An arginine sits on a helix of our target, offering a binder both a positive charge and a long stem to lean against. The target is a putative quinol monooxygenase from Microbacteriaceae, and our binder is a nanobody. Everything you will see is computed: both the complexes and the effects on binding come from prediction, with nothing measured.

Here is the target: MTYLLINKLTTQPGKRDEVTQILLTSGAAFDDQEACLMSLVSHDTNEDDVVWVQDVWTDRAAHERAMADPRMQEYVRAAIPLLAGMPEQHEIVVAGGKIPFDLG

And here is the starting nanobody: DVQLQESGGGSVQAGGSLTLSCTASGLSNLEVDFGWYRQAPGKERELIATILSDGTTHYKDSVQGRFIITRDNTGDNTKSTVTLQMNRLKPEDTAVYYCNTINPRYFQITWGQGTRVTVSS

Predicted starting complex, target first:
Amino acid sequence: MTYLLINKLTTQPGKRDEVTQILLTSGAAFDDQEACLMSLVSHDTNEDDVVWVQDVWTDRAAHERAMADPRMQEYVRAAIPLLAGMPEQHEIVVAGGKIPFDLG
Amino acid sequence: DVQLQESGGGSVQAGGSLTLSCTASGLSNLEVDFGWYRQAPGKERELIATILSDGTTHYKDSVQGRFIITRDNTGDNTKSTVTLQMNRLKPEDTAVYYCNTINPRYFQITWGQGTRVTVSS
Repeated sequence: MTYLLINKLTTQPGKRDEVTQILLTSGAAFDDQEACLMSLVSHDTNEDDVVWVQDVWTDRAAHERAMADPRMQEYVRAAIPLLAGMPEQHEIVVAGGKIPFDLG
Repeated sequence: DVQLQESGGGSVQAGGSLTLSCTASGLSNLEVDFGWYRQAPGKERELIATILSDGTTHYKDSVQGRFIITRDNTGDNTKSTVTLQMNRLKPEDTAVYYCNTINPRYFQITWGQGTRVTVSS
């Protein structure tokens, strides 16, 4: 089953760009992982301290292996002190959709 | 849900020692890290010690050699306890001390409420 993971991260004041860079760098380190079909880091348009992370995985086990990787955990550990609270996390199964479009 | 209970704060004369304790309960597994942070009046919260799930420790230079973080095997897979032994305390160690747990596999963070440490001259 294809899984979409949605994470809402609230950062400490003034830390959104730093958190964003950590998240983008970790994504680039795993660019050749075919089980990750999409990974997006987005800034909330209304809340200056909010970052959204959306990942699509071919299966849950692939995501669990990626998150167990010590290199990924090092990025997560770097980001966590910059957050204001717990991430809001949602795991959902993709039922279908249209072909992805290019991000301009 | 993960819950943290901190204890051991108080007042001590410079040169003295205190032991802080932090018990996490409601864990989904023991693959969590613990961190100790402190926040002095008028200053930013700072990370001072960590212990990873594999036992690896890291200390901020200002506490290296004086503070010791240890992790106890406790109970079942839903609880873990960490201590911070603080030796040779200085007035500049005065702060509110917070523990947290991090499950980096699931990007989960829980913070404690804090415990106050006061070191008198």

We number each chain sequentially, without an antibody scheme. That arginine is the target's Arg77. The binder meets it with a salt bridge from Asp33 in CDR1 and with Leu52 in CDR2, while CDR3 lies across the nearby hydrophobic surface. Every change is in the binder, and each mutant is compared with the best so far, our working design.

## Mutant 1: P104I

Grafting P104I onto CDR3 loosens the predicted grip. Pro104 rests against the target's Gln73, Val76 and Arg77, but with isoleucine no convincing complex emerges. Proline restrains the backbone, so this loop may depend on that stiffness. We keep the starting design.

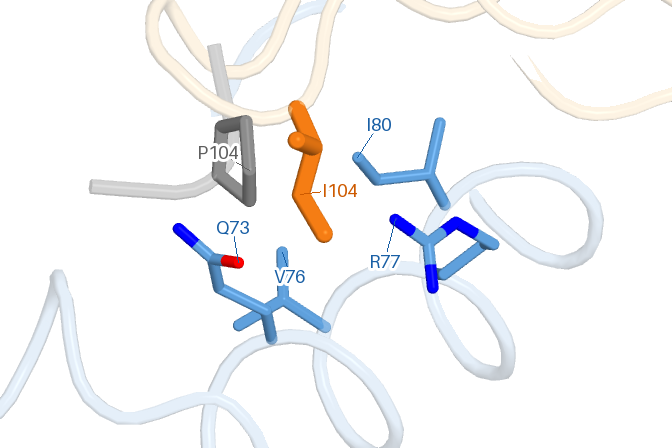
P104I beside Gln73, Val76, Arg77 and Ile80, with the old side chain gray, the new one orange and target residues blue. Only one of the repeated predictions is pictured each time, with dashes for its possible hydrogen bonds; the description keeps to bonds found in a majority of the models.

## Mutant 2: F107W

Predicted binding improves with F107W, also in CDR3. Phenylalanine sits among the target's Leu9, Val76, Ile80, Leu83 and Pro87. Tryptophan keeps these and reaches Ala79, so its larger ring probably fills the hydrophobic pocket better.

Elsewhere, the binder's Glu44 pairs with Lys15, Ile102 meets Pro81 and Gln108 meets Met86, though Ile109 leaves Pro87. This becomes our working design.

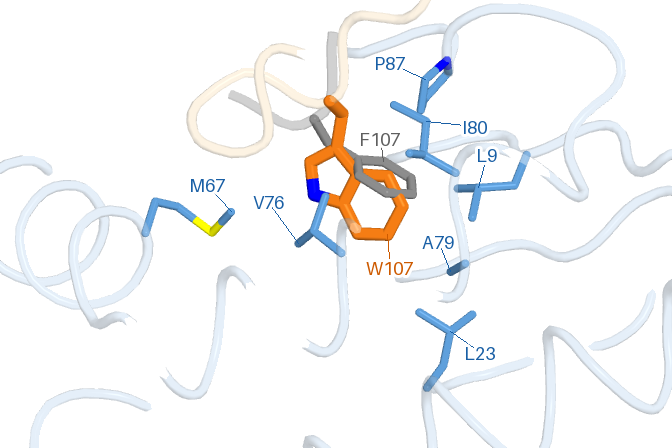
F107W among Leu9, Val76, Ala79, Ile80 and Pro87.

## Mutant 3: N100D and P104A

Together in CDR3, N100D and P104A make the binder bind worse in the model. Asn100 has no lasting target contact, Pro104 has several, and the mutant finds no reliable placement. Either the added charge or the loss of proline could be responsible. We keep neither.

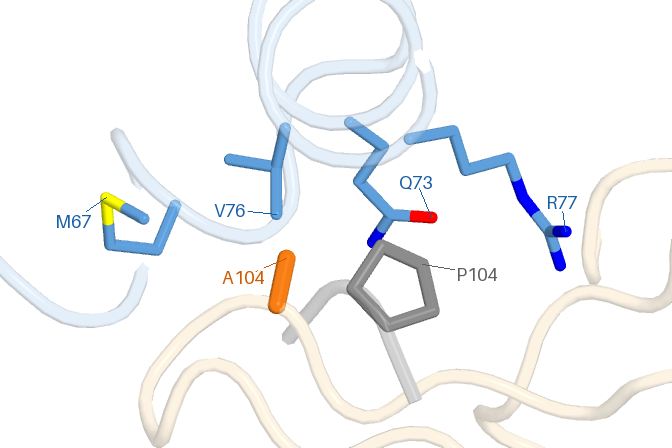
P104A near Met67, Gln73, Val76 and Arg77.

## Mutant 4: Y106R

Carrying Y106R, the binder is expected to attach about as firmly. Neither residue at this CDR3 position steadily touches the target, which may explain the tolerance. The binder's Ile109 and Trp111 slip off Pro81 at little apparent cost. Tyrosine stays.

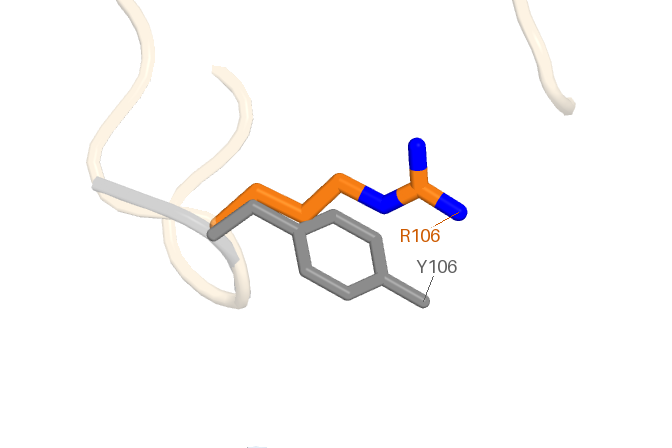
Y106R, with no target residue close enough to draw.

## Mutant 5: I109P

The I109P change in CDR3 severely compromises predicted affinity. Isoleucine lies against the target's Ile80 and Pro81, and with proline the model cannot settle on a complex. Proline removes a backbone NH and restricts the chain, which may distort the loop. We discard it.

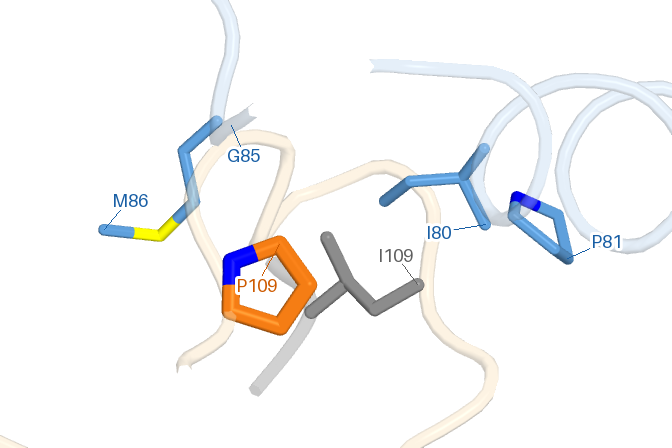
I109P laid onto the earlier design's pose, near Ile80, Pro81, Gly85 and Met86.

## Mutant 6: L52M and H58R

Adding L52M and H58R to CDR2 tightens the modelled grip. Methionine leans on the target's Arg77, just as leucine does. Histidine has no steady partner, whereas the longer, positive Arg58 forms a salt bridge with the target's Glu74. That bridge is a plausible reason, but we cannot separate the two changes. Both go forward.

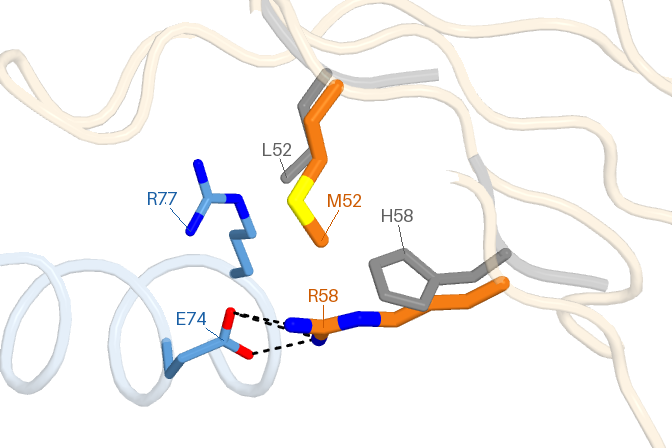
L52M and H58R beside Glu74 and Arg77.

## Mutant 7: P104I

On this updated background, computed binding worsens with P104I. Isoleucine retains proline's partners, Gln73, Val76 and Arg77. The losses lie elsewhere: the binder's Tyr37 leaves Pro81, Arg105 leaves Met67 and Trp107 leaves Leu9. Perhaps the loop seats differently. We keep proline.

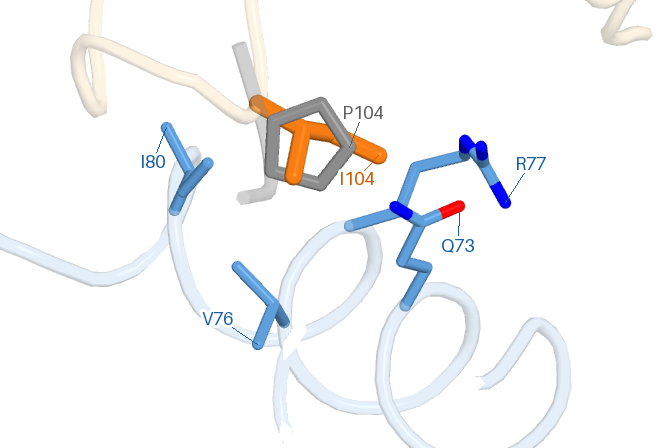
P104I near Gln73, Val76, Arg77 and Ile80.

## Mutant 8: P104V and W107F

With P104V and W107F, we get a weaker predicted binder. Valine touches the same target residues as proline, but the smaller ring at 107 no longer reaches Ala79, and the binder's Gln108 loses Met86. A less well filled pocket would fit this result, though valine may contribute. Neither change stays.

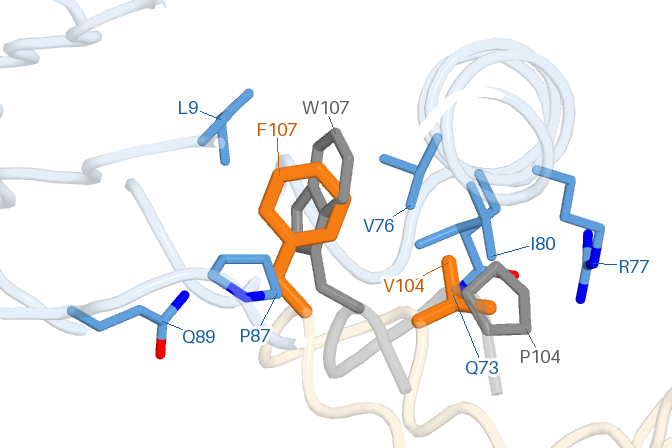
P104V and W107F among Leu9, Gln73, Val76, Arg77, Ile80 and Pro87.

## Mutant 9: S53P

Carrying S53P in CDR2, the binder is expected to attach more firmly. Neither serine nor proline makes a lasting target contact, so contacts do not explain the gain. Proline might steady the loop bearing Met52 and Arg58, but that is conjecture. It joins the working design.

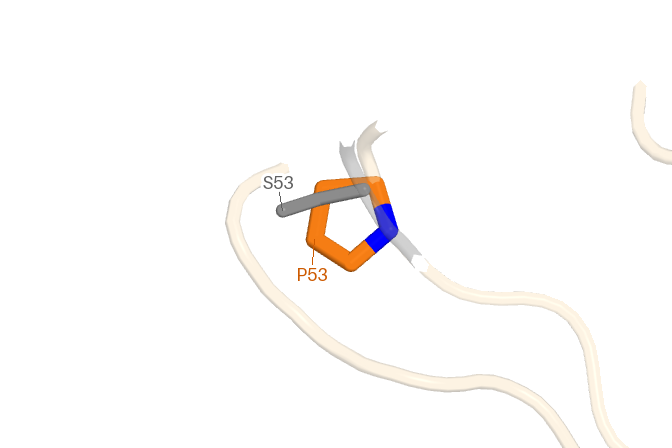
S53P, with no target residue within drawing range.

## Mutant 10: P104Y and I109Y

The pair P104Y and I109Y sharply reduces predicted affinity. Tyr104 keeps proline's partners and hydrogen-bonds to the target's Arg77. Tyr109 keeps Ile80 and adds packing and hydrogen bonds to the backbone of Gly85 and Met86.

Yet the binder's Asp33 and Met52 lose their packing against Arg77. In the framework, Leu47 moves from Pro81 to Arg77, Tyr37 bonds to the Arg77 backbone and Arg45 meets Pro81. The bulky rings may be shifting the whole binder, and the new bonds do not compensate. We drop both.

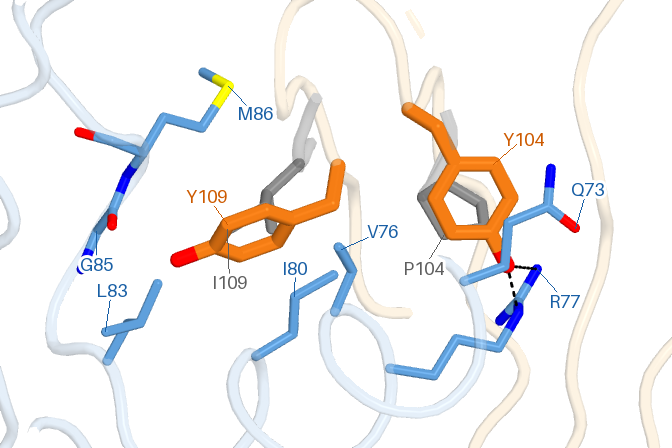
P104Y and I109Y near Gln73, Arg77, Ile80, Gly85 and Met86.

## Mutant 11: P104E, W107P and I109Y

Grafting on P104E, W107P and I109Y greatly loosens the predicted grip. All three replace residues that pack against the target, including the tryptophan, which by now also reaches Leu23. No credible complex remains. Emptying that pocket and placing a charge beside Val76 could each hurt, but we cannot apportion blame. None is kept.

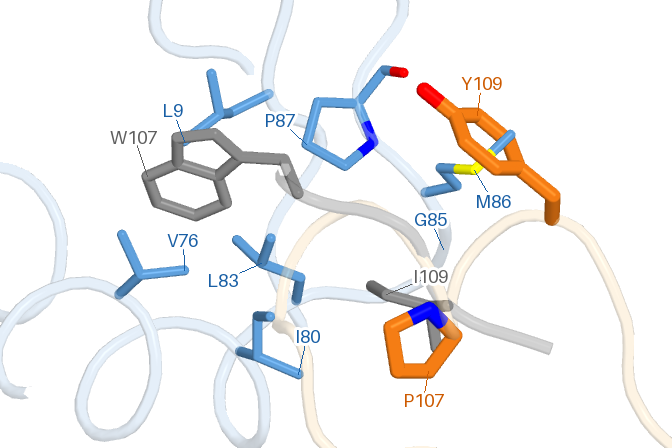
W107P and I109Y laid onto the earlier design's pose, near Leu9, Ile80, Leu83, Met86 and Pro87.

## Mutant 12: P104I

With Pro53 now in place, predicted binding worsens with P104I. The local partners are unchanged, and the backbone of the binder's Tyr106 gains a hydrogen bond to Gln89. However, Asp33 loses its packing on Arg77 and Trp107 loses Leu23, again suggesting a small shift in seating. Proline stays.

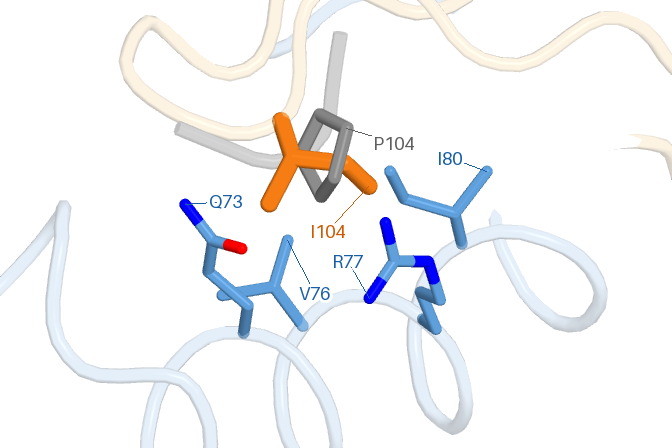
P104I against Gln73, Val76, Arg77 and Ile80.

## Mutant 13: P104R and R105L

Combining P104R and R105L makes the binder far worse in the model. Arg105 normally rests on the target's Met67 and Ala68, but the mutant has no dependable pose. Arginine at 104 could repel the target's Arg77, and leucine may lack the reach of Arg105. We discard both.

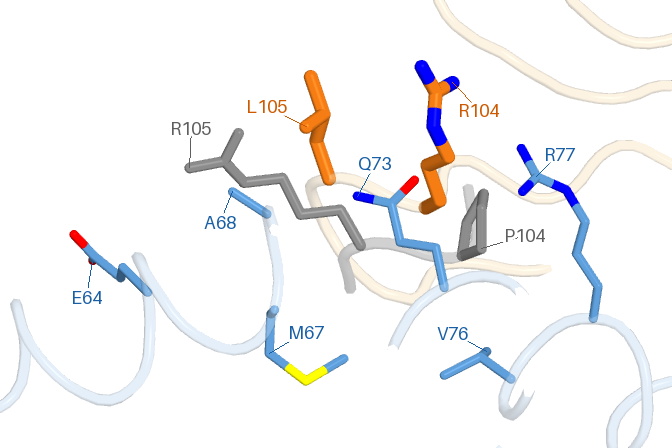
P104R and R105L laid onto the earlier design's pose, near Met67, Ala68, Gln73, Val76 and Arg77.

## Mutant 14: I109P

Carrying I109P, the current binder is expected to attach far less firmly. This time we have a complex to inspect. Proline keeps Ile80 and adds Met86 and Pro87, while the binder's Trp111 meets Gly85. But Arg105 loses Met67 and Gln108 loses Met86, consistent with a distorted CDR3. Isoleucine stays.

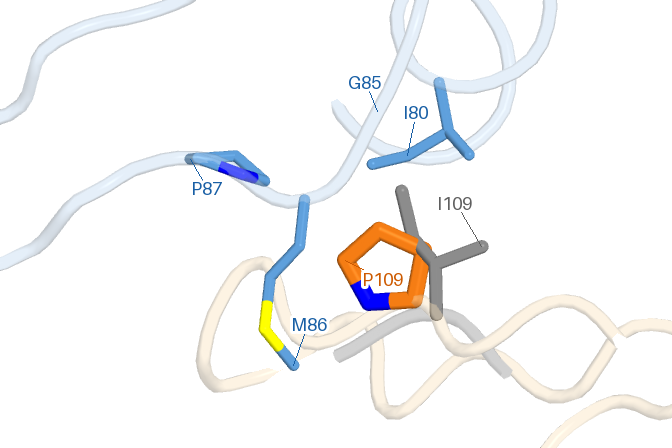
I109P beside Ile80, Gly85, Met86 and Pro87.

## Mutant 15: W107F

On its own, W107F badly compromises computed affinity. Phenylalanine holds on to the target's Val76, Ile80 and Pro87 but gives up Leu9, Leu23, Ala79 and Leu83. This mirrors our second mutant and supports the idea that the pocket suits the larger ring. We keep tryptophan.

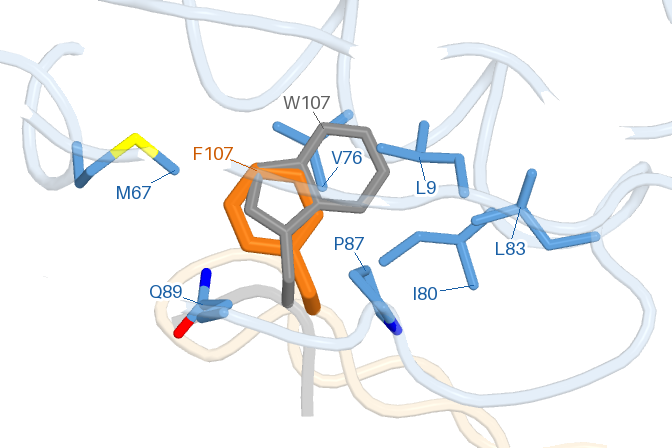
W107F among Leu9, Val76, Ile80, Leu83 and Pro87.

## Mutant 16: I102V, P104I and Y106R

Grafting I102V, P104I and Y106R onto CDR3 improves the predicted grip. The smaller Val102 still touches the target's Ile80, Ile104 keeps proline's partners, and Trp107 loses Leu23. Arg106 hydrogen-bonds to Gln89 through its backbone, as tyrosine does in mutant 12, so that bond does not require arginine.

Alone, P104I repeatedly scores worse and Y106R makes little difference. Perhaps valine makes room for isoleucine, but the contacts do not explain the gain, and no single change earns the credit. We keep all three.

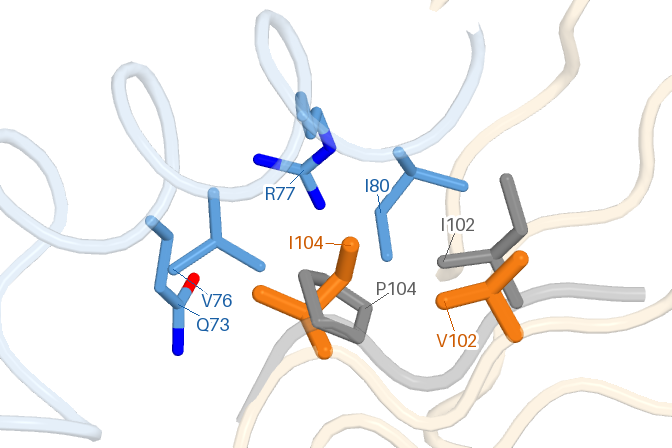
I102V and P104I near Gln73, Val76, Arg77 and Ile80.

## What the target asks for

That last mutant is our best overall, with a confidently modelled interface and far better predicted binding than the start: DVQLQESGGGSVQAGGSLTLSCTASGLSNLEVDFGWYRQAPGKERELIATIMPDGTTRYKDSVQGRFIITRDNTGDNTKSTVTLQMNRLKPEDTAVYYCNTVNIRRWQITWGQGTRVTVSS

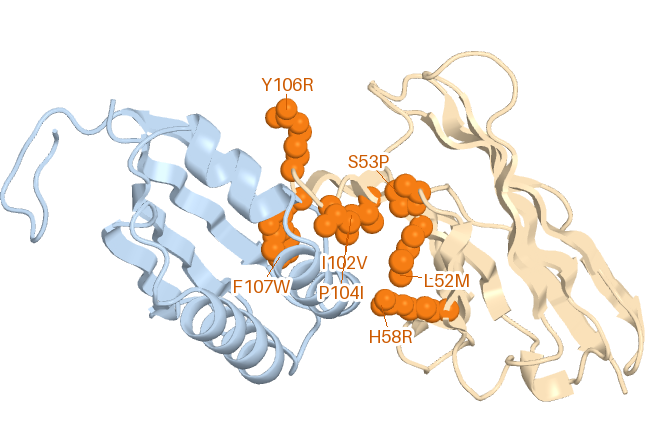
The whole final complex, target pale blue and binder pale orange, with side chains that differ from the start as orange spheres.

Above all, the predictions favor tryptophan at binder position 107, filling the pocket of Leu9, Val76, Ala79, Ile80, Leu83 and Pro87. Around it, they favor aliphatic side chains at 102 and 109 against Ile80, with Arg105 resting on Met67 and Ala68. At 104, facing Gln73, Val76 and Arg77, proline is the dependable choice, and isoleucine comes out ahead only alongside Val102 and Arg106.

At the polar edges, the favored design matches charges: the binder's Asp33 with Arg77, Arg58 with Glu74, and Glu44 with Lys15. Met52 leans on Arg77, and Pro53 helps without touching the target. The framework takes part too, with Tyr37 and Leu47 against Pro81 and Arg45 bonded to the Leu83 backbone.

The predictions argue against a smaller ring at 107 and against proline at 109. They also disfavor charged or aromatic residues at 104 and tyrosine at 109, though we see those only in combinations. Across these models, a new contact is a poor bargain when it unsettles the packing already there.